# Varying a minibinder against a YlbF family regulator

The target is a YlbF family regulator from Bacillota.

Target sequence: MENEQMDIIAMTRKLGAMLQQDDRYTAYHLAKQANDQDEDLQKLIGEFNLKRMELNSEMSKPDKDRDKLTALDGKIKELYGQIMANKNMAVFNNVKNAMDELLSQINMIITMSANGEDPATCSVEHSCGGNCSSCGGCH

Starting binder: SMREAIEELARQIEELRDPKAYSGASAFFIAYGLYRAAMAADGEDLDRVLALMNEGDRVLEAQRRAQ

The two are predicted to dock like this:
């Protein structure tokens, strides 16, 4: 620490350390690892990516083949359904949502504080005016 | 808005350039978002989405090969 301005940065570094000790952080990174190691899931994602690249190529053409686009769209949706049915993907999606929620709450407090709101009482839910329940549609 | 969705996808692609941020699941969700945007966009927005899909494909392939 070299001056008082680093007190804010030092506190932010402590917040980062606390974040890495949070159960949501641990669950997110364990689920990320499980997803990356699931060979069946990665194979399905690979097939999805190949079909998406075929779709992208066709959509870039001036004279698009609509029957081909319809068939590719259908296959991509089928692969999406299979991928989302995978247990490791379902777990990852849930823990990612929890992690995203935590980061959103942290960023909300910081942003509102910079805008003159009281950090001790401002809502951690976006635009919910002091109600701390989940308000995903308060816009 | 479509513009906000496109900008968010662009930010997500840039995040995946960091090898520490790469995961197959994150790459999948970005790729799916690009697909959804391409099916919904038209005009200049579609041109932007297609350009992002090309850039995203290059980033994702480079990261997959680096893992």
């Amino acid at each position: 620490m070299e001056n008082e301005q680093m007190d804010i940065i030092a506190m932010t570094r402590k917040l980062g350390a606390m974040l890495q000790q949070d159960d949501r952080y641990t669950a997110y990174h364990l689920a990320k690892q499980a997803n990356d190691q699931d060979e069946d899931l990665q194979k399905l994602i690979g097939e999805f990516n190949l079909k998406r690249m075929e779709l992208n190529s066709e959509m870039s053409k001036p004279d698009k083949d609509r029957d081909k686009l319809t068939a590719l769209d259908g296959k991509i949706k089928e692969l999406y359904g299979q991928i989302m049915a995978n247990k490791n993907m379902a777990v990852f999606n849930n823990v990612k949502n929890a992690m995203d929620e935590l980061l959103s709450q942290i960023n909300m407090i910081i942003t509102m504080s910079a805008n003159g709101e009281d950090p001790a009482t401002c809502s951690v839910e976006h635009s919910c005016g002091g109600n701390c329940s989940s308000c995903g549609g308060c816009h | 808005s479509m513009r906000e969705a496109i900008e968010e996808l662009a930010r997500q692609i840039e995040e995946l350039r960091d090898p520490k941020a790469y995961s197959g699941a994150s790459a999948f969700f970005i790729a799916y978002g690009l697909y959804r945007a391409a099916m919904a966009a038209d005009g200049e927005d579609l041109d932007r989405v297609l350009a992002l899909m090309n850039e995203g494909d290059r980033v994702l392939e480079a990261q997959r090969r680096a893992q």

Every structure and binding outcome here is predicted, and none is measured.

## Step 1: S23Y and A38F

Do S23Y and A38F favour or disfavour binding to the target?

They are predicted to disfavour it, so the starting design remains the baseline. In binder helix 2, F38 rests against target L55 and M59, where alanine only grazed M59. Loop position 23 loses its contact with target K32, which the binder's Y22 takes over, and binder G24 loses its backbone hydrogen bond to target D36. Either ring may disturb the fit.

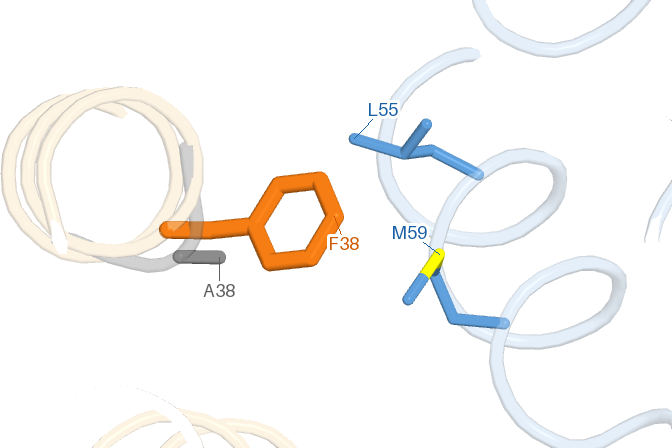
A38F beside target L55 and M59, with the old side chain gray, the new one orange and target residues blue. Each close-up shows one of several predicted models, with close polar atoms joined by dashes; a bond that most other predictions lack is treated as absent in the text.

## Step 2: L60R

Does L60R make this a weaker binder?

No, a stronger one is predicted, and it becomes the baseline. Leucine made no lasting target contact from helix 3, whereas arginine reaches target N49. Its long, polar side chain may suit that amide, despite the like charge of target R52 nearby. Binder F29, A31 and L50 also gain contacts.

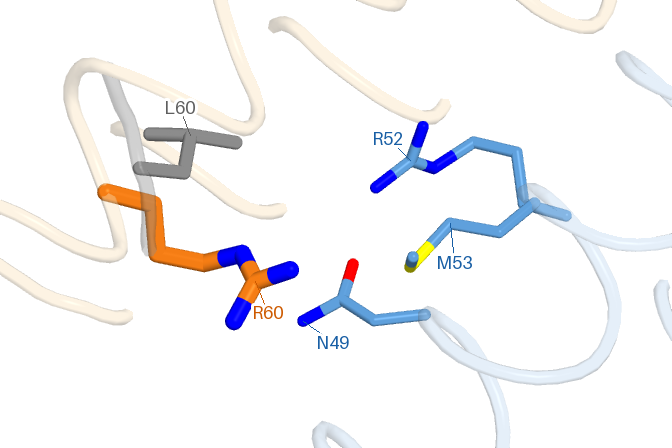
L60R near target N49, R52 and M53.

## Step 3: I30V and A31G

Does the variant with I30V and A31G bind less or more avidly than the baseline?

More avidly, by prediction, and both changes carry forward. In helix 2, position 30 has no stable target contact either way, and G31 only brushes target F48 and R52, against which alanine sat. Binder Y35 gains packing against target D73, perhaps because the helix settles differently, but neither change can be credited alone.

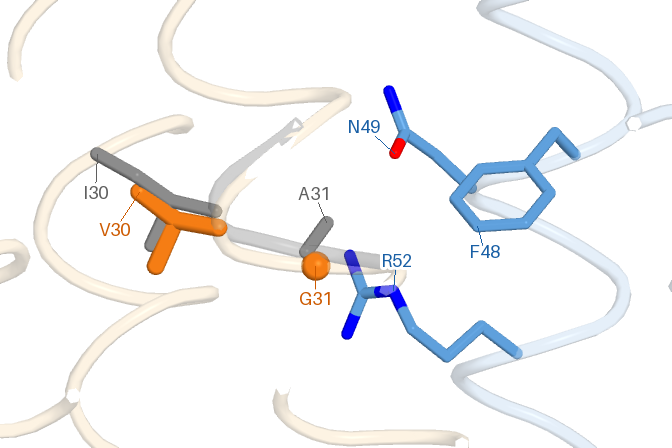
A31G and I30V with target F48, N49 and R52.

## Step 4: Y35K and M53Q

What do Y35K and M53Q mean for target engagement?

Far weaker engagement is predicted, and the baseline stays. In helix 2, Y35 lay against target R52, L55, D73 and I76 and hydrogen-bonded to D73, while binder M53 met target R52 and N56. The variant cannot be placed reliably. Flexible lysine plausibly fails to replace the broad ring, though this pair does not isolate that effect.

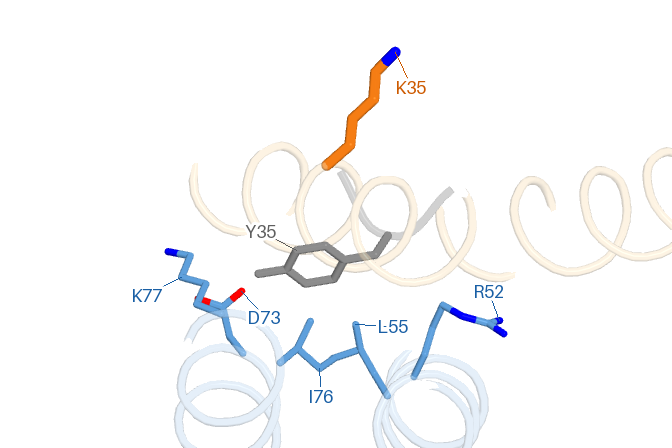
Y35K laid onto the baseline's pose, among target R52, L55, D73 and I76.

## Step 5: D47R and R60I

Is binding preserved with D47R and R60I?

Yes, predicted binding is essentially preserved, and the baseline stands. Binder position 47 forms no persistent target contact with either charge. I60 only skims target N49 and R52, so arginine's contact with N49 may not be the whole explanation for step 2.

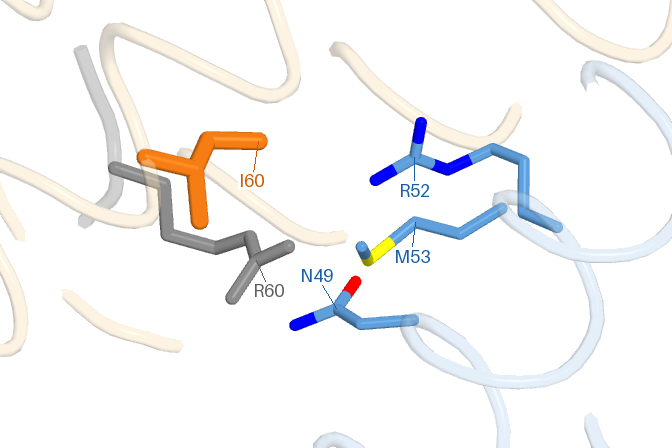
R60I near target N49, R52 and M53.

## Step 6: G31V and Y35I

Do G31V and Y35I do anything to binding at all?

Yes, they weaken it in the model, and neither is kept. Binder V31 presses on target F48 and R52, which glycine hardly reached. I35 still meets target R52, L55 and I76 but loses D73, having no hydroxyl to offer it. That loss may matter, even though binder R36 now forms a salt bridge with target D73.

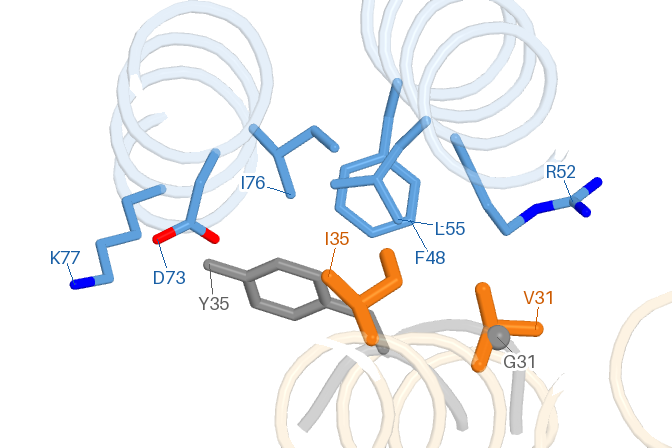
Y35I and G31V among target F48, R52, L55, D73 and I76.

## Step 7: A25Q

Does A25Q favour or disfavour binding?

It is predicted to do neither, so alanine stays. Near the start of helix 2, glutamine keeps the contact with target F92 and trades target M89 for N35. Exchanging a nonpolar neighbour for a polar one appears to come out even.

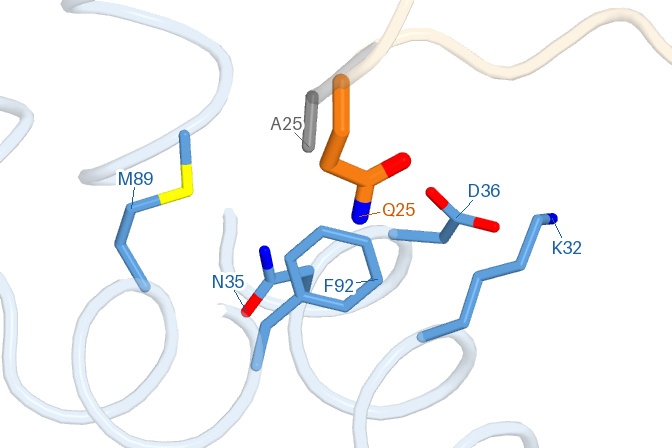
A25Q beside target N35, M89 and F92.

## Step 8: L50R and M53Q

Do L50R and M53Q make this a weaker binder?

No, computed binding is about the same, and the baseline holds. In helix 3, R50 largely withdraws from target N56 and M59. Q53 replaces methionine's packing against target R52 and N56 with a hydrogen bond to N56, while binder N54 loses its own. This tolerance points to Y35K as the likelier cause in step 4.

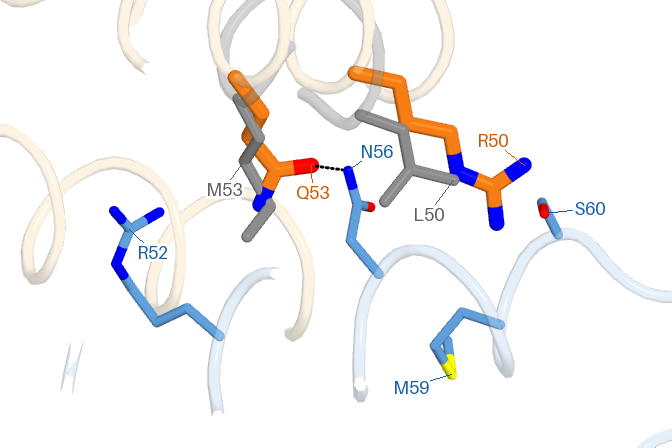
L50R and M53Q with target R52, N56 and M59.

## Step 9: A25V and D47E

With A25V and D47E, is the target bound less or more avidly?

About equally avidly, by prediction, so neither is adopted. Binder V25 keeps target M89 and F92 and adds N35, while E47, like aspartate, finds no steady partner. Binder G24 regains its hydrogen bond to target D36, without evident benefit.

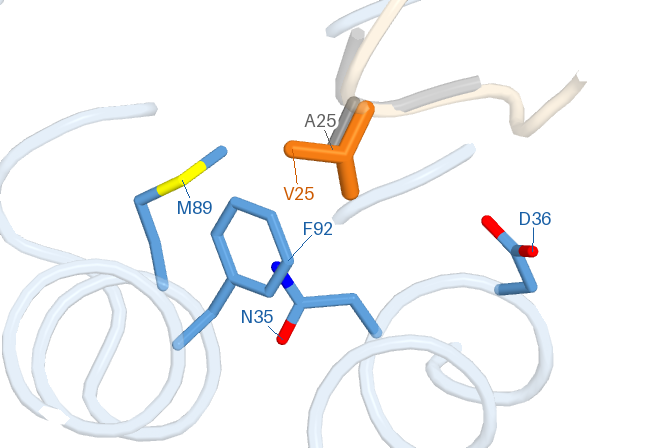
A25V beside target N35, D36, M89 and F92.

## Step 10: G31F and N54L

What consequence do G31F and N54L have for target engagement?

Essentially none is predicted, and the baseline remains. Binder F31 lies against target F48 and R52, while Y35 loses its contact with R52. L54 cannot keep asparagine's hydrogen bond to target N56. Gains and losses may cancel, but binder position 31 evidently has room for a ring.

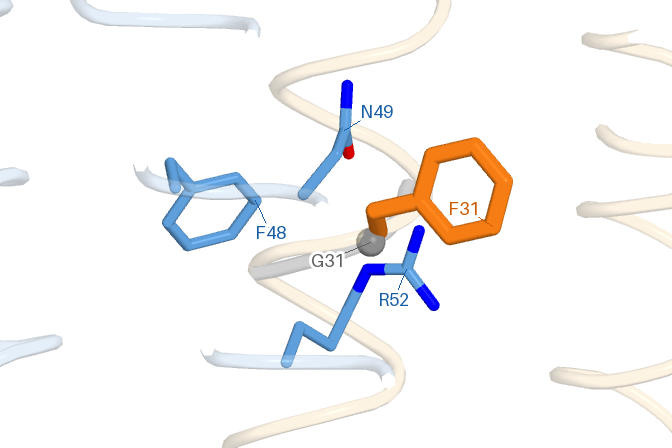
G31F with target F48, N49 and R52.

## Step 11: Y35D and M39N

Is binding preserved with Y35D and M39N?

No, predicted binding is greatly reduced, and both are discarded. Binder Y35 and M39 both leaned on target L55 and D73, but the variant has no dependable docked arrangement. Aspartate removes the ring and would put a negative charge near target D73, a plausible double penalty.

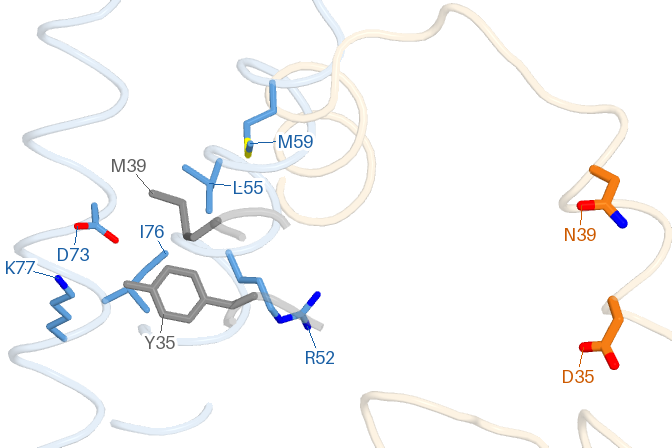
Y35D and M39N laid onto the baseline's pose, near target L55, D73 and I76.

## Step 12: Y32V

Does Y32V affect binding at all?

Not really: it is neutral in the prediction, and tyrosine stays. From helix 2, valine touches target F48 and Y80 just as tyrosine did, and binder F28 adds target M84. A smaller hydrophobic side chain seems sufficient against these two rings.

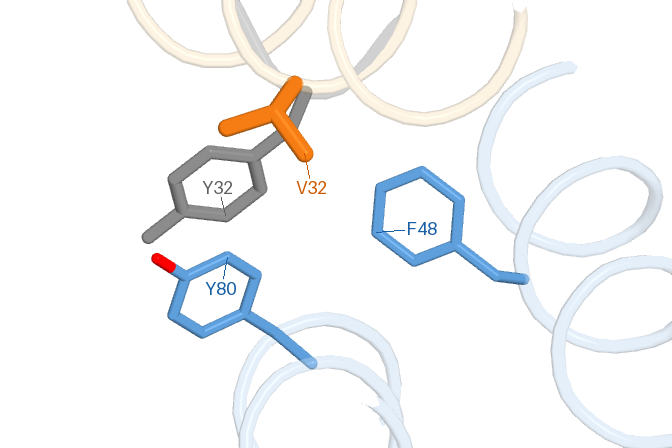
Y32V against target F48 and Y80.

## Step 13: Y32M and A38W

Do Y32M and A38W favour or disfavour binding?

They strongly disfavour it in the model and are dropped. Binder M32 retains target F48 and Y80. W38 reaches target L55 and M59, but binder Y35 loses packing against target R52 and D73, and M39 against D73. Together with steps 1 and 12, this suggests that bulk at position 38 unsettles the interface, although it is never tested alone.

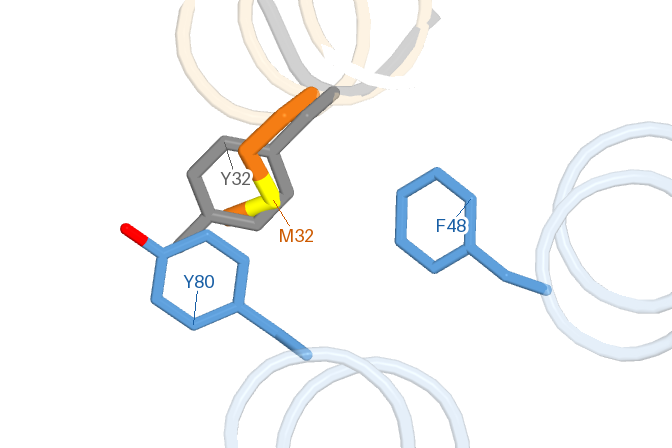
Y32M against target F48 and Y80.

## Step 14: G24A and G56L

Do G24A and G56L make this a weaker binder?

No, a stronger one is predicted, and both join the baseline. Binder A24, like glycine, only grazes target D36, Q42 and I45. L56 just brushes target R52, which binder Y35 stops packing against. These contacts do not explain the gain; replacing flexible glycines may steady helices 2 and 3.

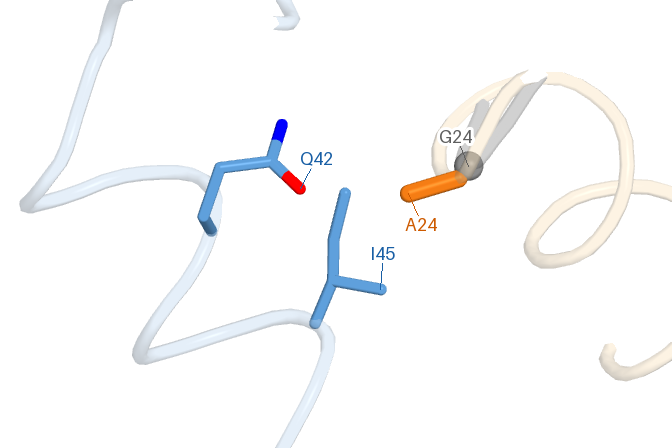
G24A near target Q42 and I45.

## Step 15: M39R

Does the M39R variant bind less or more avidly than the baseline?

About equally avidly, as computed, so methionine stays. Arginine forms a salt bridge with target D73 but gives up methionine's contact with target L55. The charge pairing may simply offset the lost hydrophobic contact.

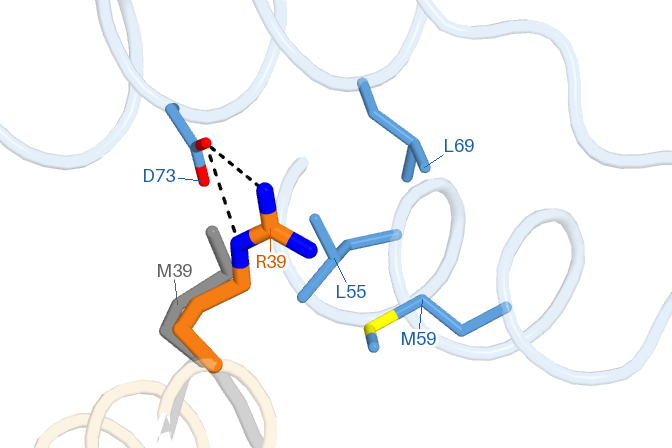
M39R beside target L55 and D73.

## Step 16: M39L and L50R

What follows for target engagement from M39L and L50R?

No real difference is expected, and neither carries forward. Binder L39 loses target L55 and scarcely reaches D73. R50 keeps leucine's contacts with target N56 and M59, including a backbone hydrogen bond to N56, and adds S60. Arginine's hydrocarbon stem may stand in for leucine.

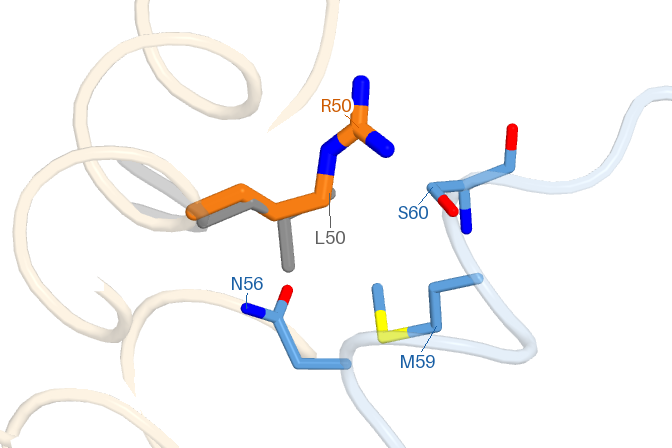
L50R along target N56, M59 and S60.

## Step 17: F28L and M39N

Is binding preserved with F28L and M39N?

Yes, modelled binding is essentially preserved, and the baseline is retained. Binder L28 keeps target F48, Y80 and I83 but loses I45 and M89. N39 swaps methionine's packing for a hydrogen bond to target D73. Tolerance of M39N here suggests that Y35D drives the loss in step 11.

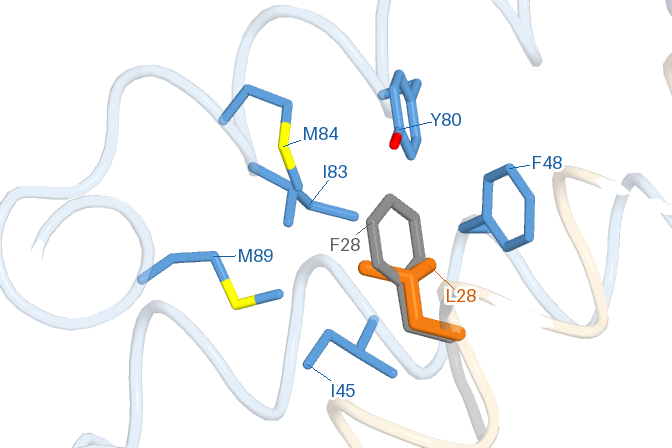
F28L among target I45, F48, Y80, I83 and M89.

## The resulting design

The best design comes from step 14. It carries G24A, I30V, A31G, G56L and L60R, and is predicted to bind far better than the start, with a confidently modelled interface.

Final sequence: SMREAIEELARQIEELRDPKAYSAASAFFVGYGLYRAAMAADGEDLDRVLALMNELDRVREAQRRAQ

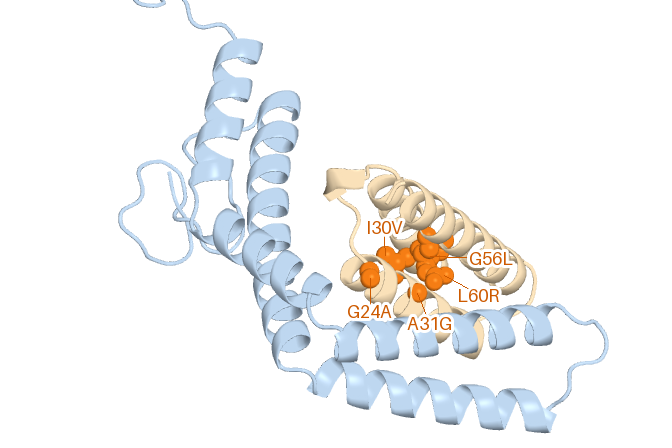
The final complex, with the target pale blue, the binder pale orange and side chains that differ from the start as orange spheres.

## What this target wants from a binder

The predictions favour tyrosine at binder position 35, with its ring against target L55 and I76 and a hydrogen bond to D73. Further along helix 2, hydrophobic F28, F29 and Y32 cover the target patch around F48, Y80, M89 and F92. Leucine at 28 and valine at 32 are tolerated, while position 29 is untested.

On helix 3, binder L50, M53 and N54 surround target N56, and D57, also untested, pairs with target R52. The predictions prefer arginine to leucine at 60, and favour I30V with A31G and G24A with G56L as pairs. Binder positions 25, 39 and 50 accept polar and nonpolar side chains.

The changes to avoid are replacing Y35 and putting a large aromatic residue at 38. Every such variant has weaker predicted binding, though each also carries a second change.